User: A phenylalanine, flanked by other hydrophobic side chains, sits at the heart of a helical site on a Schistosoma retrotransposon gag domain-containing protein. How does this minibinder meet it?

Target: MTKKDMKGDKIVAHFLTFIGQEAYSLLKTLAYPDKPISLPYTTLKELLLNHVKCTSFECRERAKFHKMIRQDNQKVKDFILELQRQAAKCNFGDQLHVQLRDRLIAGINIPGLEKSC

Starting binder: MPKKYLIIFMKFRRLAYKKFPKPSEEIIIALLLYLMKLIDVFEAAENESEEEAEKKMKEIIESFVKYIDEQANN

The predicted pose of the binder on its target:
Amino acid sequence: MTKKDMKGDKIVAHFLTFIGQEAYSLLKTLAYPDKPISLPYTTLKELLLNHVKCTSFECRERAKFHKMIRQDNQKVKDFILELQRQAAKCNFGDQLHVQLRDRLIAGINIPGLEKSC
Amino acid sequence: MPKKYLIIFMKFRRLAYKKFPKPSEEIIIALLLYLMKLIDVFEAAENESEEEAEKKMKEIIESFVKYIDEQANN
């Protein structure tokens, strides 16, 4: 094991050992279904930062995004633009393209594009 | 990870729980964020002088003590 590998694994183990039961319980919840010890430090950090970044504004804007449906009189191009505008308020980070794709599919409202309806 | 960082981890947790025996989630998150700042200094020390790392560590310690004191004295 290199110093780099040992340093990385040891950081997570020491961190989890010294944060206390309440802090560990929070990380355990954020990491579910993974165990915190099985995750890289950078992943644990991102999970915590994502939890902290969720504000009432961002949470409300994400709710709006997940309810968006294309109207029958709305061109698909215009719906995509509105999705992009709403997603900009949601702070999806590296999940932006996945969230846009998934919401487009769910909200496109074109008869016959629904999976095995 | 150097022993001095682990000693500071223990002191941060001890200070937080001394002032807040049943800490709120806000206090727990703050503790975690400050501990992660220390880890960031440790990781960056490979590419910085030891003097710069100790300056950053001192600033983090002072900030955490101030934060805890302010929360305890509200």

Expert: That residue is target Phe15. The binder's first helix covers it and nearby Phe18, while the second also reaches target Ile11, Tyr41 and Leu48. All structures and outcomes here are computed predictions, not binding measurements. Each binder mutant is compared with the template, the best design so far.

User: What does Leu31→Phe do in the second helix?

Expert: It is predicted to be harmful. Leucine only grazes target Ile19, whereas the ring rests against it. However, binder Tyr17 shifts its hydrogen bond from target Glu22 to the Ile19 backbone, and binder Leu6 and Phe9 lose some packing, suggesting that the bulk disturbs the first helix.

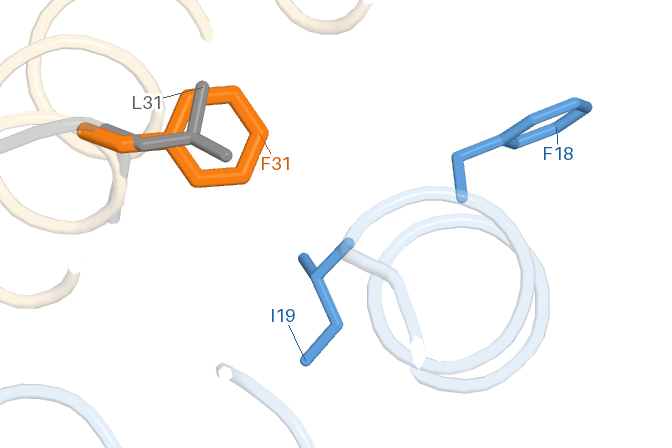
Leu31→Phe is shown near target Phe18 and Ile19, with the old side chain gray, the new orange and target residues blue. Only one of the repeated predictions is pictured each time, with dashes for its possible hydrogen bonds; the description keeps to bonds found in a majority of the models.

User: What about Met10→His, Met36→Ile and Glu46→Asp?

Expert: They bring a large predicted loss. His10 lets go of target Phe18 and Ile36 no longer reaches target Leu48, although Asp46, in a loop, pairs with target Lys3 as well as Lys7. Lost hydrophobic packing is plausibly responsible, but no mutation is isolated.

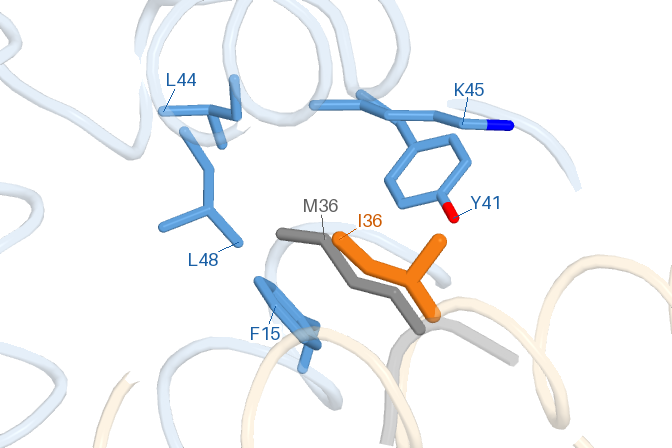
Met36→Ile is shown among target Phe15, Tyr41, Lys45 and Leu48.

User: And Leu6→Met, Met10→Phe and Tyr17→Trp in the first helix?

Expert: This mutant comes out far behind in the prediction. Met6 and Phe10 still meet target Phe18, but Met6 misses target His14. Trp17, lacking tyrosine's hydroxyl, loses the hydrogen bond to target Glu22. Either loss could contribute.

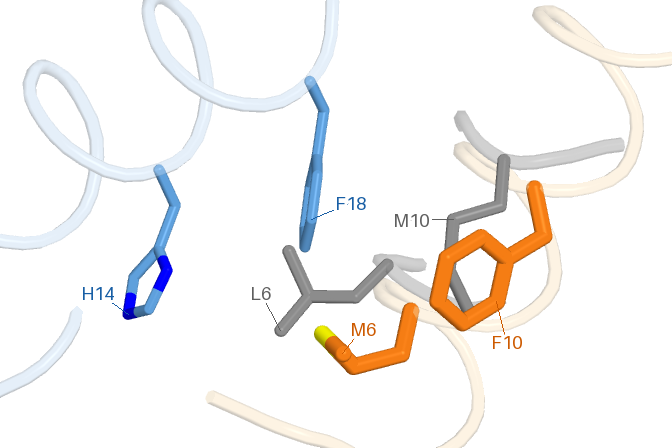
Leu6→Met and Met10→Phe appear beside target His14 and Phe18.

User: How does Glu25→Leu fare, early in the second helix?

Expert: It underperforms badly in silico. A hydrogen bond to target His51 gives way to packing against target Leu26. The polar partnership seems worth more than the added hydrophobic contact.

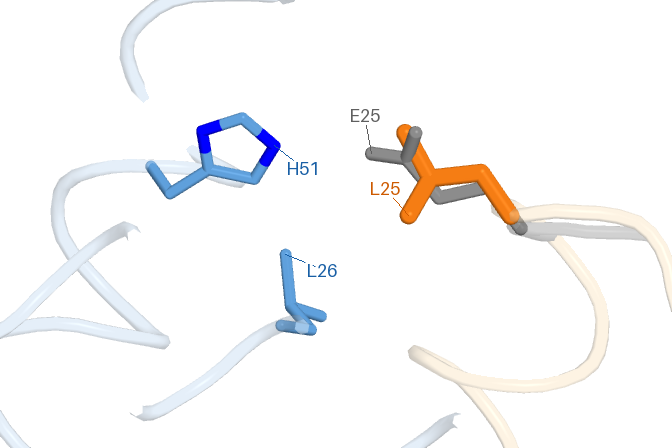
Glu25→Leu is drawn with target Leu26 and His51.

User: What about Leu33→Val, further along?

Expert: That is a predicted loss. Leucine lies against target Leu48, which the shorter valine scarcely reaches. Valine's lower preference for helices may also count.

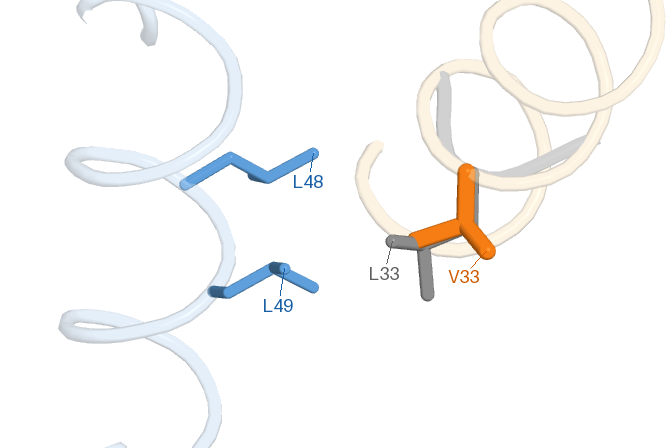
Leu33→Val appears near target Leu48 and Leu49.

User: And Phe42→Leu, late in that helix?

Expert: It is predicted to be harmless, and the template stays. Leucine gives up the ring's contact with target Ile11, so that contact appears dispensable.

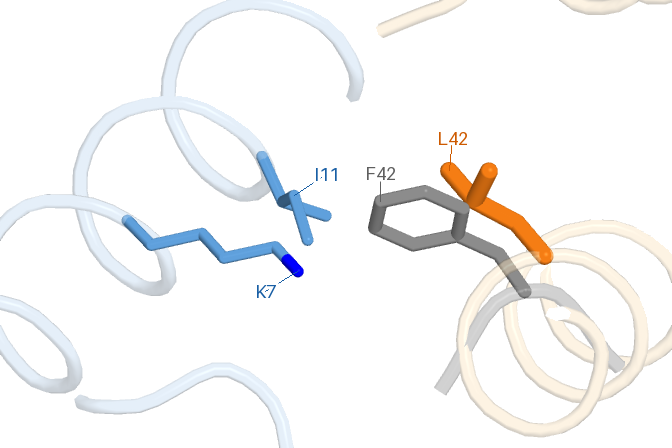
Phe42→Leu is shown with target Lys7 and Ile11.

User: What does Phe42→Ile do?

Expert: It underperforms in silico. Contact with target Ile11 again disappears, but now binder Phe9 also leaves target Phe15. Since leucine is tolerated, isoleucine's branching near the backbone may be the difficulty.

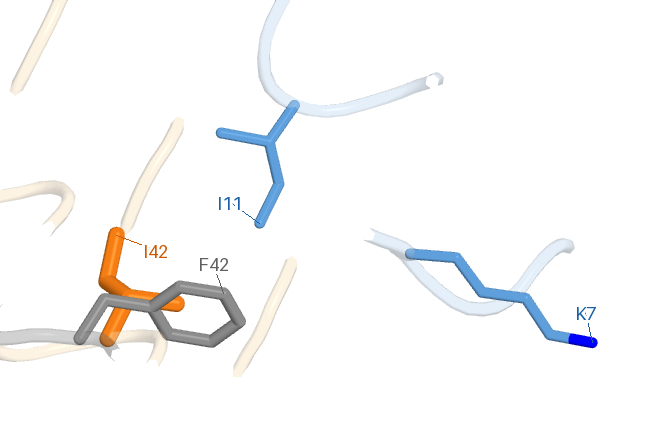
Phe42→Ile is shown with target Lys7 and Ile11.

User: How about Leu35→Met, midway along the second helix?

Expert: It is predicted to be helpful, and this mutant becomes the template. Both side chains touch target Phe15 and Ile19, while binder Ile29 newly reaches target Val52. Flexible, unbranched methionine may let the helix settle more snugly.

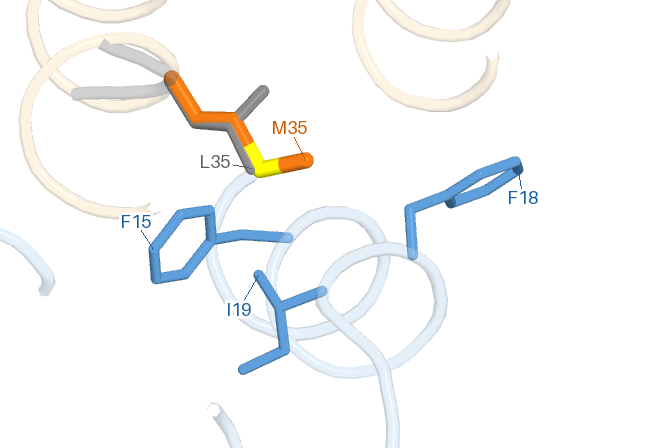
Leu35→Met appears beside target Phe15, Phe18 and Ile19.

User: What happens with Leu31→Tyr?

Expert: The predicted loss is large. Tyrosine replaces leucine's glancing contact with packing on target Ile19 and Ala23, plus hydrogen bonds to the target backbone at Phe18 and Ile19. Yet binder Tyr17 again loses its bond to target Glu22, and binder Ile29 leaves target Val52. Both rings tried here seem to gain contacts at their neighbors' expense.

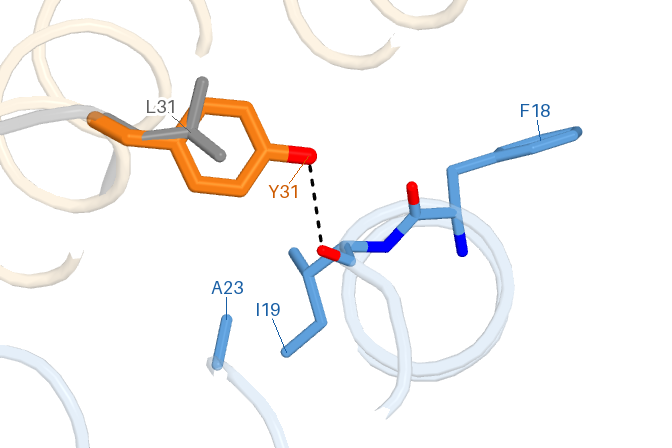
Leu31→Tyr is drawn with target Phe18, Ile19 and Ala23.

User: And Tyr17→Asn, Glu25→Thr and Phe42→Trp?

Expert: Together they are predicted to be very harmful. Trp42 touches target Lys7 and Ile11, as phenylalanine does in this template. The shorter Asn17 and Thr25 forfeit hydrogen bonds to target Glu22 and His51, a likelier cause, though the effects cannot be separated.

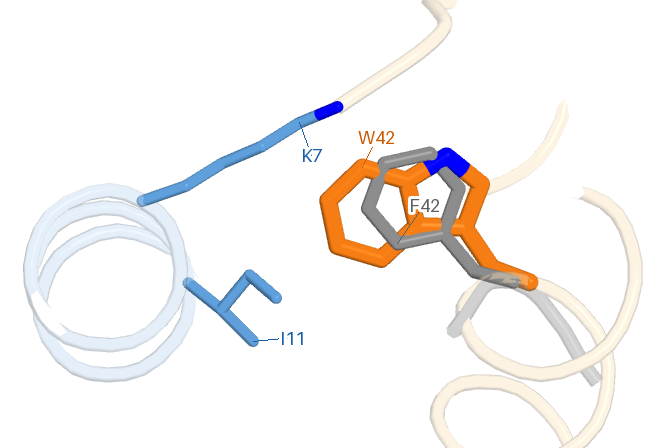
Phe42→Trp appears beside target Lys7 and Ile11.

User: What about Leu6→Arg, Ile28→Val and Asp40→Glu?

Expert: They come out behind in the prediction. Arg6 loses target His14, while Val28 retains target Glu22 and Ala23. Glu40 preserves the hydrogen bond to target Tyr41 and the salt bridge to target Lys45. With most contacts intact, the cause is unclear.

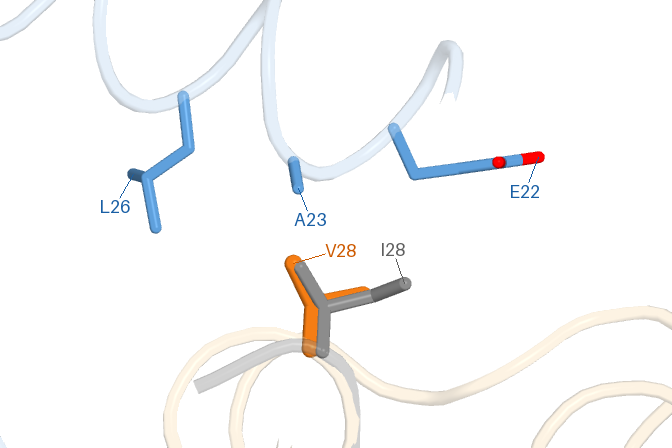
Ile28→Val is shown near target Glu22, Ala23 and Leu26.

User: How do Pro2→Leu, Arg13→Tyr and Glu43→Leu fare?

Expert: This mutant outperforms the template in silico and replaces it. In the first helix, Leu2 reaches target Lys10 and Ile11, where proline has no lasting contact. Tyr13 lies over target Ile19 and Gly20, replacing arginine's packing and backbone hydrogen bond at target Phe18. Position 43 switches from target Ile11 to Tyr41, and binder Tyr5 and Phe9 close in on target Ile11. Broader hydrophobic coverage may explain the gain, which belongs to the trio.

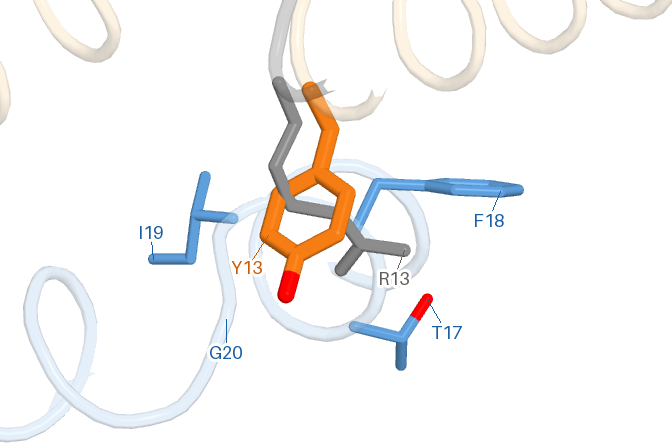
Arg13→Tyr is drawn with target Phe18, Ile19 and Gly20.

User: And Leu2→Pro, Leu31→Lys and Leu43→Met?

Expert: They fall far behind in the prediction. Pro2 releases target Lys10 and Ile11, Lys31 finds no stable partner, and Met43 trades target Tyr41 for Ile11. Binder Tyr5 and Leu6 also lose their packing, suggesting that the start of the first helix loosens.

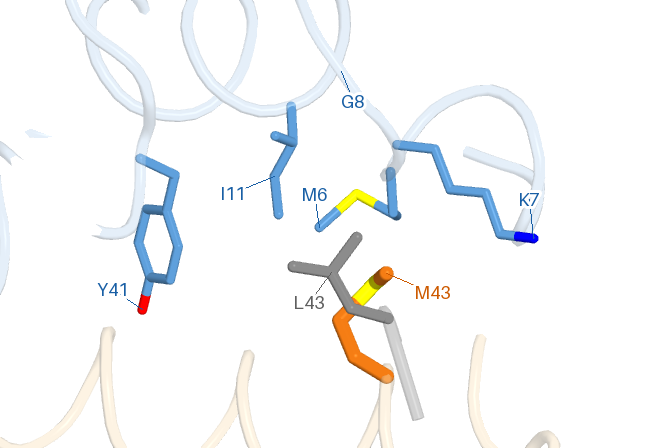
Leu43→Met appears near target Lys7, Ile11 and Tyr41.

User: What does Met36→Ala do in the second helix?

Expert: It produces a large predicted loss. Methionine spans target Phe15, Tyr41, Lys45 and Leu48. Alanine keeps only the packing and backbone hydrogen bond with target Tyr41, probably leaving a hydrophobic hollow unfilled.

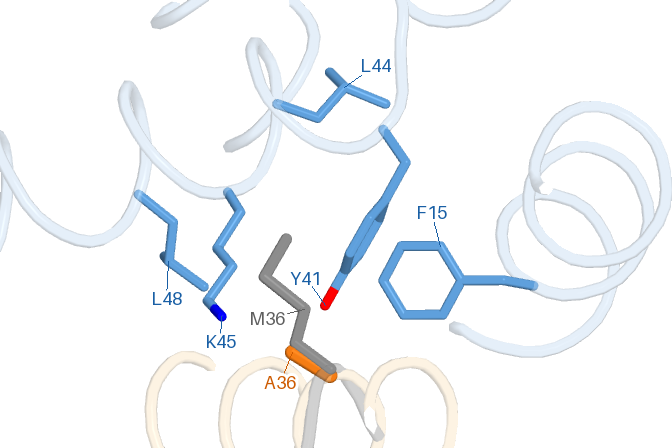
Met36→Ala is shown among target Phe15, Tyr41, Lys45 and Leu48.

User: How about Leu15→Ile, Glu26→Lys and Phe42→Tyr?

Expert: They come out about level in the prediction and are not kept. Binder positions 15 and 26 have no persistent target contact before or after, and Tyr42 preserves the ring's packing against target Lys7 and Ile11.

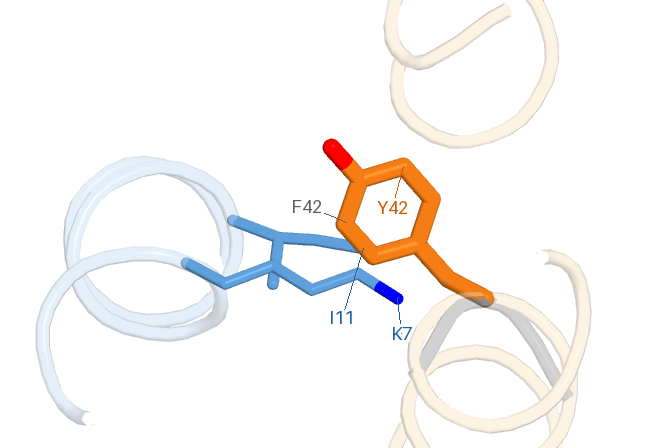
Phe42→Tyr is drawn with target Lys7 and Ile11.

User: And Met10→Arg in the first helix?

Expert: It is predicted to be harmless, leaving the template unchanged. Arginine still rests on target Phe18, its long hydrocarbon stem perhaps standing in for methionine.

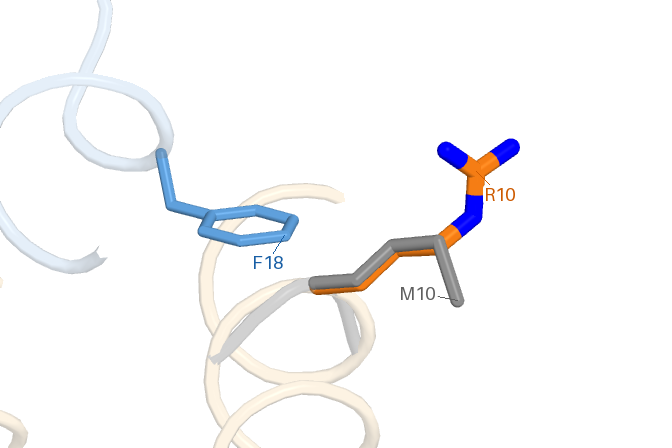
Met10→Arg appears beside target Phe18.

User: Which design is best overall?

Expert: The one carrying Pro2→Leu, Arg13→Tyr, Leu35→Met and Glu43→Leu far outperforms the start in silico, with a confidently predicted interface.

Final binder: MLKKYLIIFMKFYRLAYKKFPKPSEEIIIALLLYMMKLIDVFLAAENESEEEAEKKMKEIIESFVKYIDEQANN

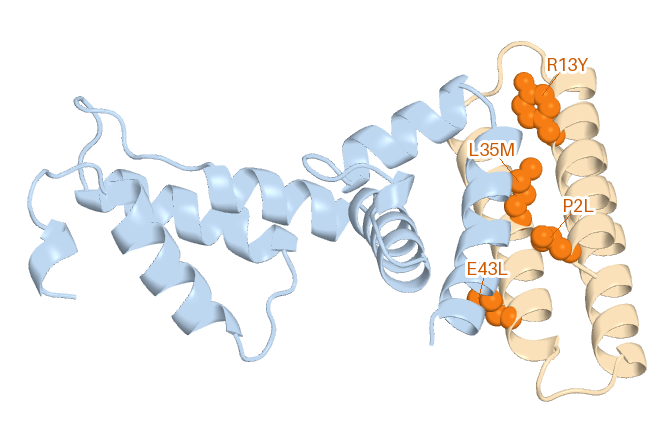
The final complex shows the target in pale blue and the binder in pale orange, with mutated side chains as orange spheres.

User: What does this target want from a binder?

Expert: The predictions favor a hydrophobic face around target Phe15, built from binder Phe9, Leu32, Met35, Met36 and Ile39, although positions 9, 32 and 39 are never varied. Long, flexible methionines suit 35 and 36, and leucine at 33 reaches target Leu48. Binder Leu2, Tyr13 and Leu43 are favored as a group that widens this face. At its edge, the predictions prefer binder Glu25 bonded to target His51 and, less certainly, binder Tyr17 bonded to target Glu22.

The binder tolerates arginine at 10 and leucine or tyrosine at 42. The predictions argue against shortening 33 or 36, placing leucine at 25 or isoleucine at 42, and putting an aromatic ring at 31, even when it adds contacts.